# Nanobody mutations against an archaeal DUF211 protein

The target was a DUF211 domain-containing protein from Archaea.

Target sequence: MFIASYSKKHDVRHNVYIQRMVIDVLKPREVDIIEFSKALGSVDGINEVTTSVTEVDVKTETVKVTVKGSNIDFNIVMKVIEGYGAVIRSIDEVSVSK

Starting nanobody: QVQLQESGGGLVQAGGSLRLSCAVSGSIDNLALVDWYRQAPGKQRELVASLLVADITKYADSVKGRFTITRDNAKNTVYLQMNSLKPEDTAVYYCHAREHRGLFGGPSKDYWGQGTQVTVSS

The two are predicted to dock like this:
């Protein structure tokens, strides 16, 4: 059998990874933005986090969260954000590559 | 819904150790956060330790270096290991959890246990 061909056909995914995301997040005001950003940056597969405040309200801040890395697991990112009591409003940008 | 049951409280001498357990009725993977709070008589409830996913942890300054929060996914249990206990650690300790809602899942839901008493004698 052509073993390389056969084995690779069982994995039909192209090995494509999320390398950057821009996420619109509604964050509680009492959550420290520096702590929040460091927590996201500690996740395996993330190498850089930028969190920009775009709007401030009485109880919340709207922040634009940009995460960059080699293999970002969005499920983990989402749970970290939720752990801080923040809400993802939208995913504004996704960049994937091999 | 999520149910949380604390155990492991009791009376201990200063300098001693205790391990608190928080048994979660469902899978811990369905939670975004599990943390421990404590409330001493006449004081407000205060955060002691937090465990997020990816083993992200946070500790109150008063317990840092003495307390460790961990989890056992197979037993769906979160632990608070408390070492070098001081009389000031005397309090009712509460387990708290925040449910993972997912994208578009709506507001977080928070759940509390009934509490377990820790008393540290001098």
């Amino acid at each position: 059998m052509f073993i390389a061909s056969y084995s690779k056909k069982h994995d039909v995914r192209h090995n494509v990874y999320i390398q950057r995301m821009v996420i619109d997040v509604l964050k509680p005001r009492e959550v420290d933005i520096i702590e929040f950003s460091k927590a996201l940056g500690s996740v395996d597969g993330i190498n850089e986090v930028t969190t920009s405040v775009t709007e401030v309200d009485v109880k919340t801040e709207t922040v634009k969260v940009t995460v960059k890395g080699s293999n970002i697991d969005f499920n983990i990112v989402m749970k970290v954000i939720e752990g801080y009591g923040a809400v993802i409003r939208s995913i504004d940008e996704v960049s994937v590559s091999k | 819904q999520v149910q949380l049951q604390e155990s492991g409280g009791g009376l201990v001498q200063a300098g001693g150790s205790l391990r608190l357990s928080c048994a979660v009725s469902g899978s811990i993977d369905n939670l975004a956060l599990v943390d421990w709070y404590r409330q001493a008589p006449g004081k407000q409830r205060e955060l002691v330790a937090s465990l997020l996913v990816a083993d992200i942890t946070k500790y109150a300054d008063s317990v840092k270096g003495r307390f460790t929060i961990t989890r056992d996914n197979a037993k769906n249990t979160v632990y608070l290991q408390m070492n070098s206990l001081k009389p000031e650690d005397t309090a009712v300790y509460y387990c708290h959890a925040r449910e993972h809602r997912g994208l578009f899942g709506g507001p977080s839901k928070d759940y509390w246990g009934q509490g377990t008493q820790v008393t540290v004698s001098s």

All structures and effects on binding described here were predicted from computer models of the interface, not measured.

## Around the target's Gly83

The first step made Leu33Ser/Arg98Leu in the nanobody (numbered sequentially along the chain). Leu33, in CDR1, had only grazed target Gly83, while Arg98, in CDR3, had hydrogen-bonded to that glycine's backbone and rested against target Gly85. The calculation favored the pair, which became the working design.

Both new side chains made only glancing contacts, but the pose shifted. Binder Lys58 left its salt bridge with target Glu35 to bond with the target's Gly83 backbone and lie against Tyr84. One donor had apparently replaced another, though that exchange did not by itself explain the gain.

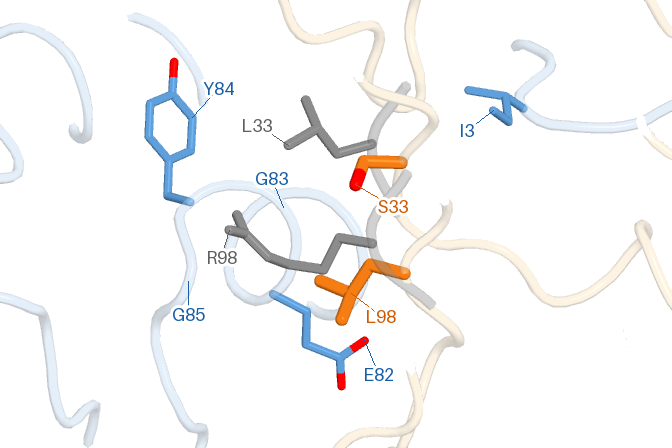
Arg98Leu and Leu33Ser near target Glu82 to Gly85, with old side chains in gray, new ones in orange and target residues in blue. The close-ups each come from a single predicted structure, whose polar contacts are dashed; the text follows the consensus of the predictions, so the two can differ.

Leu52Arg/Asp55Leu/Ile56Leu followed in CDR2. Leu52 had sat against target Gly83 and Tyr84, and Ile56 against target Ala39 and Val80, while Asp55 had no stable partner. This combination was strongly disfavored and was dropped. The variant could not be placed reliably, so no new contacts could be read. A charged arginine may have been a poor match for this largely nonpolar patch, though the other mutations could have contributed.

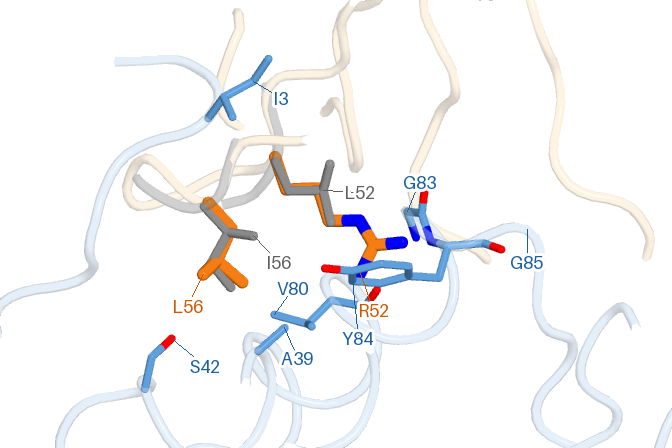
Leu52Arg and Ile56Leu, with target Ala39, Val80, Gly83 and Tyr84.

Next came Ile28Leu/Ser33Arg/Arg101Thr. In CDR1, Ile28 had touched target Phe2 and Ser33 had brushed target Gly83; in CDR3, Arg101 had bonded through its backbone to target Glu82. The result was favored by the calculation, and all three mutations entered the working design.

The pose moved again. Arg33 lay against target Gly83 and hydrogen-bonded to its backbone, while binder Lys58 left the target's Gly83 and Tyr84 and returned to Glu35. Thr101 kept the backbone bond, and Leu28 made no lasting contact. Glycine leaves its backbone accessible, and reaching it from position 33 plausibly let the nanobody have both that hydrogen bond and the salt bridge.

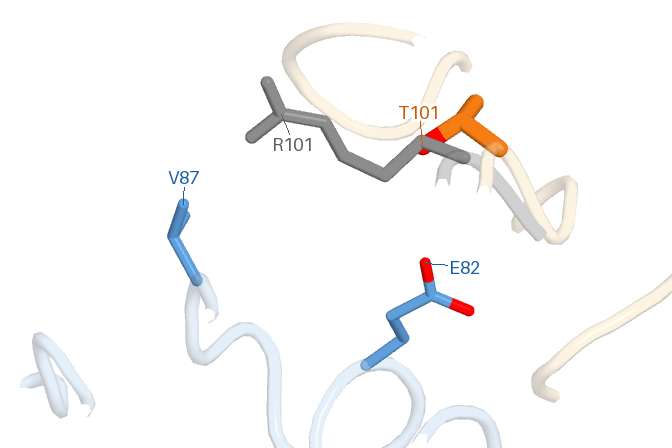
Arg101Thr beside target Glu82 and Val87.

Arg33Leu/Ala54Leu/Thr101Arg restored two starting residues and enlarged a CDR2 alanine that had just reached target Val43. Arg33 had held the target's Gly83 backbone, and the Thr101 main chain had bonded to target Glu82. The calculation disfavored this heavily, leaving the working design unchanged. No dependable pose emerged. With leucine at both 33 and 98, neither side chain could donate a hydrogen bond, and the extra bulk at 54 may have added to the cost.

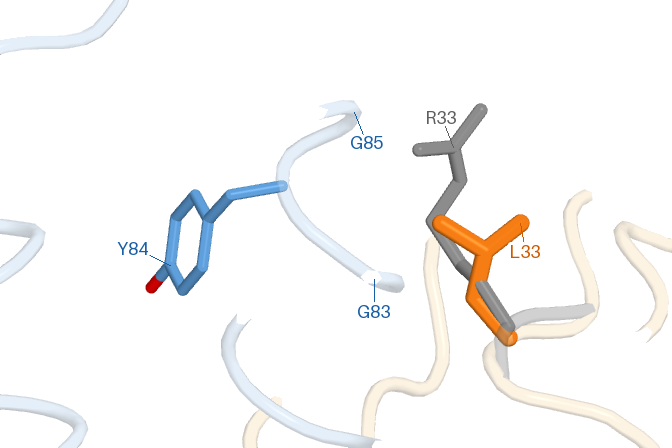
Arg33Leu facing target Gly83, Tyr84 and Gly85.

Arg33Asn/Lys58Arg/Leu98Gln changed one residue in each CDR. The old side chains had supplied, respectively, the bond to target Gly83, the salt bridge to target Glu35 and a light touch on target Glu82 and Gly83. This set was disfavored by a wide margin and discarded.

In a shifted pose, neither Asn33 nor Gln98 held on to the target, and Arg58 lay against target Tyr84 without the salt bridge. Binder Phe104 picked up target Ser90 and Ile91, but binder Ala32, Val53 and His100 lost their packing against target Glu82, Val80 and Met78, respectively. The new strand contacts seemingly could not repay a looser fit along the helix.

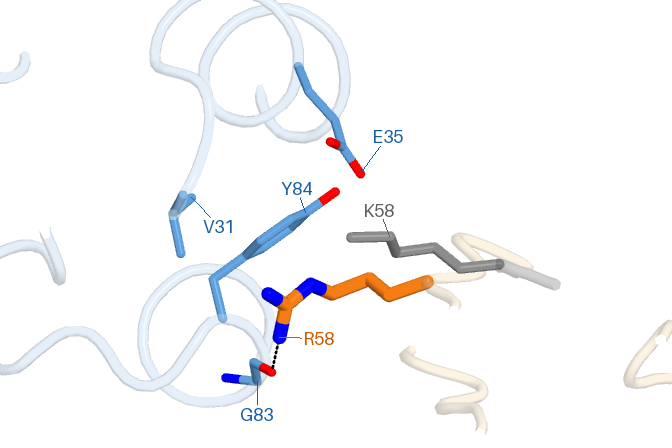
Lys58Arg with target Glu35, Gly83 and Tyr84.

## CDR3 and the target's Glu82

Thr101Tyr/Gly102Pro altered two neighboring residues whose backbones had both hydrogen-bonded to target Glu82. The calculation strongly disfavored the pair, and it was not kept. The modelled pose was too uncertain to interpret. Proline was the natural suspect, since it lacks the amide hydrogen that a carboxylate would accept and restricts the loop's shape, but its effect was not separated from the tyrosine's.

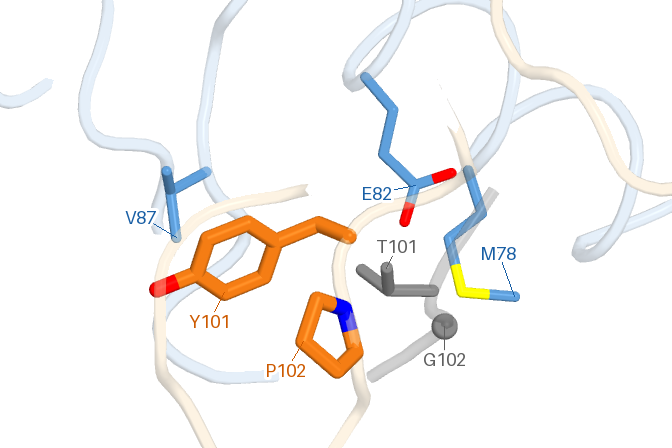
Thr101Tyr and Gly102Pro near target Met78, Glu82 and Val87.

Arg33Leu/Leu98Arg/Thr101Arg recreated the starting sequence except for Leu28. It replaced the arginine bonded to target Gly83, the leucine skimming target Glu82 and Gly83, and the threonine whose backbone met Glu82. This reversal was disfavored, so the working design stood.

Arg98 recovered its bond to the target's Gly83 backbone and its contact with Gly85, Leu33 hardly reached the target, and Arg101 kept the main-chain bond. An arginine could therefore reach the same backbone from either loop. The CDR1 route may have been the better one, although the change at 101 clouded the comparison.

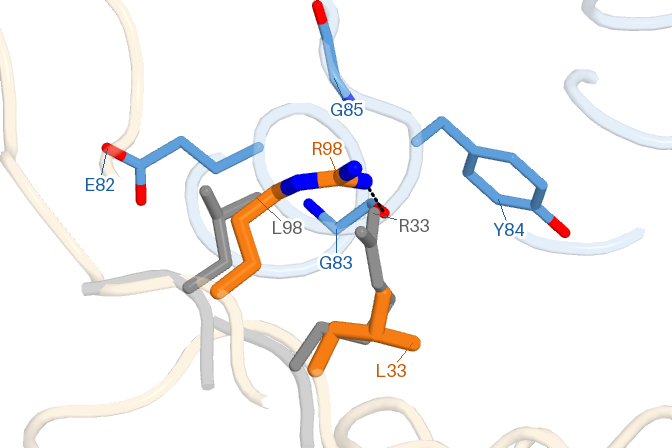
Leu98Arg and Arg33Leu around target Glu82 to Gly85.

The next step was His100Asp/Leu103Met. His100 had nestled among target Met78, Lys79 and Glu82, hydrogen-bonding to the glutamate, and Leu103 had leaned on target Ile88 and Ile91. The variant was sharply disfavored by the calculation and set aside.

Asp100 formed a salt bridge with target Lys79, but it lost Met78 and brought a negative charge close to target Glu82. The backbone bond from binder Thr101 to that glutamate also disappeared. Met103 retained both isoleucine contacts and added target Ser90, so the aspartate was the likelier cause: its salt bridge probably did not offset the repulsion and lost hydrogen bonds.

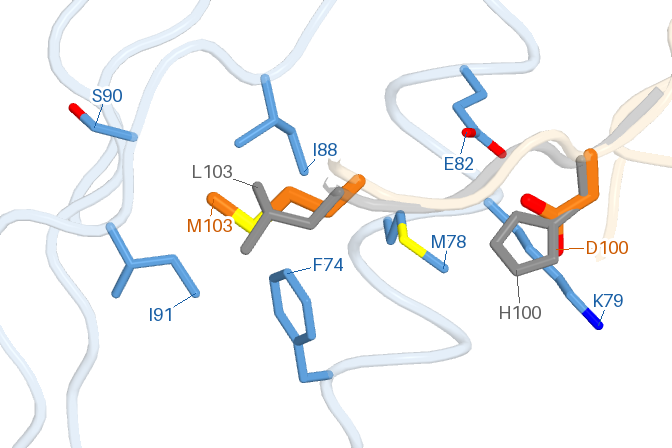
Leu103Met and His100Asp with target Met78, Lys79, Glu82, Ile88 and Ile91.

## The loops along the target's Lys79 to Gly83

In Asp29Gly/Leu98Tyr, the CDR1 aspartate had used its backbone to bond with target Lys79, and the leucine had only skirted target Glu82 and Gly83. The calculation strongly disfavored the change, and neither mutation was retained. The nanobody shifted, with Tyr98 settling against target Glu82 and binder Lys58 against target Tyr84, while Gly29 lost steady contact. Glycine can make the same backbone bond in principle, so its flexibility, or displacement by the bulky tyrosine, may have drawn CDR1 away.

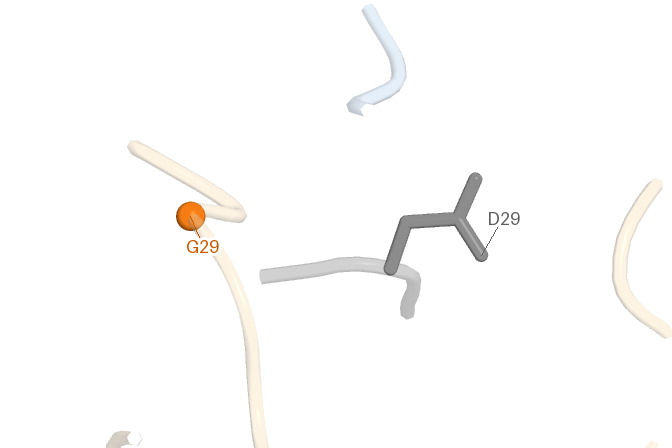
Close-up of Asp29Gly in the nanobody.

Arg33Thr/Gly102Asn exchanged the side chain bonded to target Gly83 and the glycine whose backbone bonded to target Glu82. It was heavily disfavored relative to the working design, and no trustworthy placement was found. Threonine was probably too short to stand in for arginine, and a side chain at 102 may have strained the CDR3 loop.

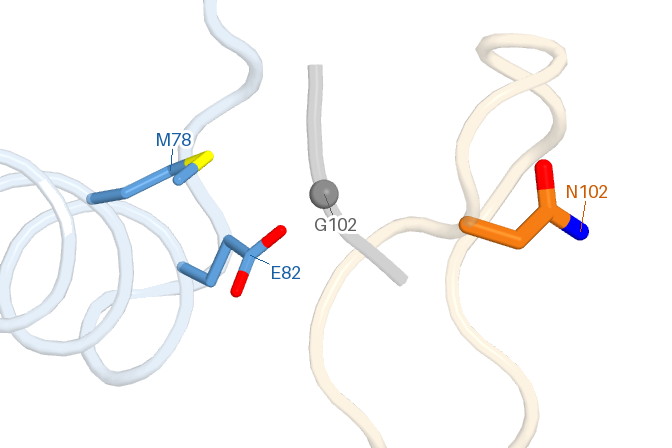
Gly102Asn beside target Met78 and Glu82.

Arg33Tyr/Thr101Arg/Gly105Ala came next. Arg33 and the Thr101 backbone had bonded to target Gly83 and Glu82, respectively, whereas Gly105 in CDR3 had no consistent contact. The calculation disfavored the trio by a large margin, and it was dropped. Without a reliable pose, the cause remained open. Tyrosine can donate a hydrogen bond, but its rigid ring may not have fitted where the flexible arginine had.

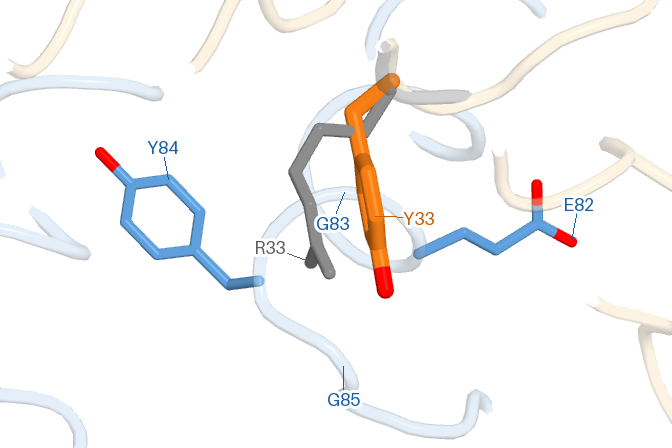
Arg33Tyr near target Glu82, Gly83, Tyr84 and Gly85.

Ala32Pro/Leu52Ile/Ile56Tyr reshaped three nonpolar side chains. Ala32 had rested on target Glu82, Leu52 on target Gly83 and Tyr84, and Ile56 on target Ala39 and Val80. These mutations were strongly disfavored and left behind, and the model gave no convincing pose. Proline could have distorted CDR1, while altered branching at 52 or a large ring at 56 could have spoiled CDR2's fit against the helices.

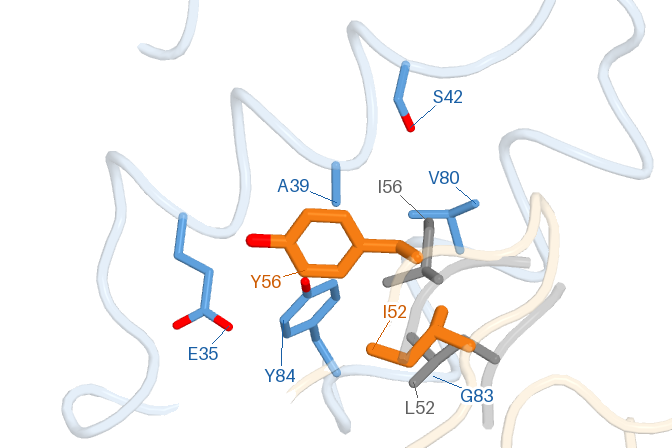
Ile56Tyr and Leu52Ile with target Glu35, Ala39, Val80 and Tyr84.

## Binder position 98 and the helix face

Leu98Gly/His100Phe removed a side chain that had lightly touched target Glu82 and Gly83, and replaced the histidine lying against target Met78, Lys79 and Glu82. The calculation greatly favored the working design over this variant, whose placement was uncertain. Phenylalanine preserved a ring but could not reproduce histidine's hydrogen bond to the glutamate, and glycine may have loosened the base of CDR3.

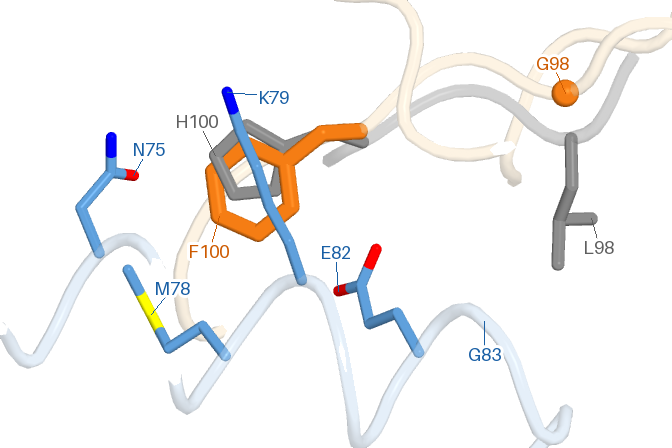
His100Phe and Leu98Gly near target Met78, Lys79, Glu82 and Gly83.

Leu98Arg/Ser108Arg added two positive charges to CDR3. Both old residues had grazed target Glu82, and Leu98 had also brushed target Gly83. The pair was strongly disfavored by the calculation and was not adopted.

Neither arginine formed a salt bridge. Arg98 only skimmed target residues Glu82 through Gly85, Arg108 just reached Gly85, and binder Leu103 lost target Ile91. With binder Arg33 already bonded to the target's Gly83 backbone, the additions may have crowded like charges together with little in return.

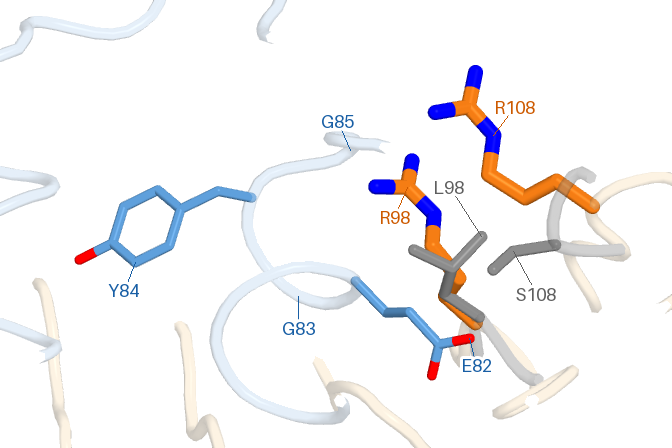
Leu98Arg and Ser108Arg alongside target Glu82 to Gly85.

Asp29Glu/Leu98Tyr lengthened the residue whose backbone had bonded to target Lys79 and put a ring in place of the leucine bordering target Glu82 and Gly83. The calculation heavily disfavored it, and the working design stayed. Glu29 kept the backbone bond, and Tyr98 made only faint contact with target Glu82 and Gly85, so the contacts did not explain so large a loss. Tyr98 was shared with the earlier Gly29 variant and was thus a suspect, but both variants had also given up Asp29.

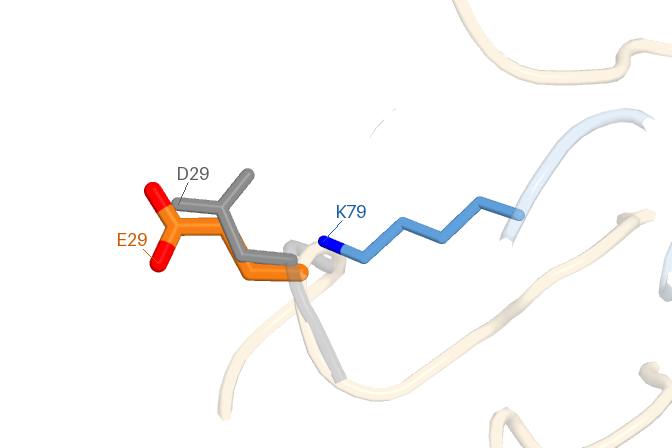
Asp29Glu next to target Lys79.

Val53Ile/Leu98Gln enlarged a CDR2 valine that had sat against target Lys79 and Val80, and put a polar amide where leucine had brushed target Glu82 and Gly83. This step was strongly disfavored and yielded no well-defined pose. The extra methyl group may have crowded a close fit, or glutamine may have supported CDR3 less well than leucine.

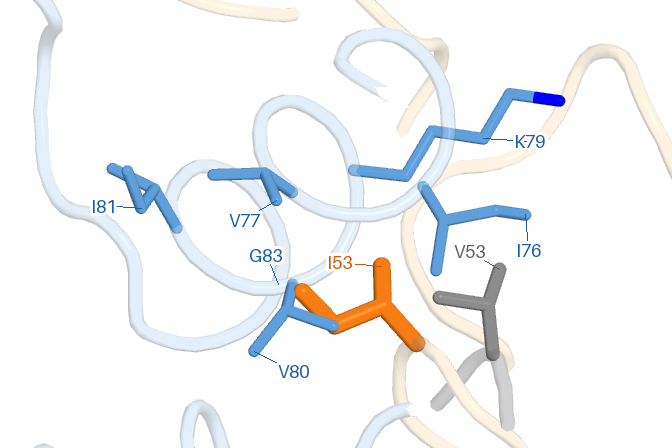
Val53Ile among target Ile76, Lys79, Val80 and Gly83.

## The whole interface

The best design came from the third step and carried Ile28Leu/Leu33Arg/Arg98Leu/Arg101Thr. The calculation strongly favored it over the starting nanobody, and its interface was predicted with confidence.

Final nanobody: QVQLQESGGGLVQAGGSLRLSCAVSGSLDNLARVDWYRQAPGKQRELVASLLVADITKYADSVKGRFTITRDNAKNTVYLQMNSLKPEDTAVYYCHALEHTGLFGGPSKDYWGQGTQVTVSS

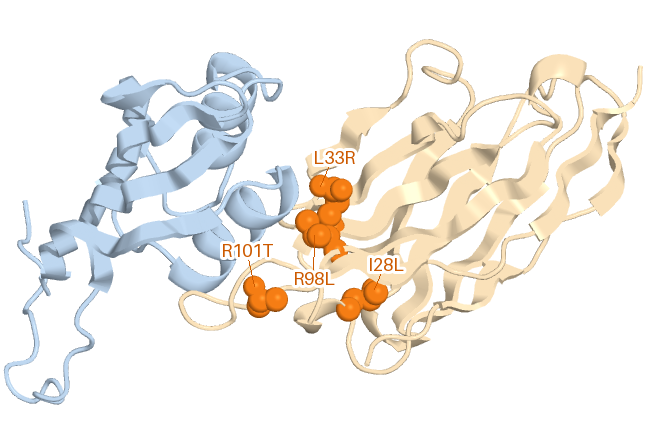
The final complex, with the target in pale blue, the nanobody in pale orange and side chains that differ from the start as orange spheres.

The predictions favored a binder that satisfied the polar groups around target Glu82 and Gly83. That meant a long hydrogen-bond donor, Arg33, for the glycine's backbone, and His100 together with the backbones of Thr101 and Gly102 for the glutamate. Binder Lys58 supplied a positive charge for target Glu35, and the backbone of binder Asp29 met target Lys79.

Around these bonds, the favored packing came from aliphatic side chains: Ala32 on target Glu82, Leu52 on target Gly83 and Tyr84, Val53 on target Lys79 and Val80, Ile56 on target Ala39 and Val80, and Leu103 on target Ile88 and Ile91. Binder Leu98 made little contact, yet every variant that replaced it was disfavored.

The predictions went against binders with an acid or phenylalanine at 100, a replacement for Arg33 or Gly102, extra arginines at 98 and 108, or added charge or bulk in the nonpolar CDR2 patch. Because every step combined mutations, these preferences were firmer for the combinations than for any single residue.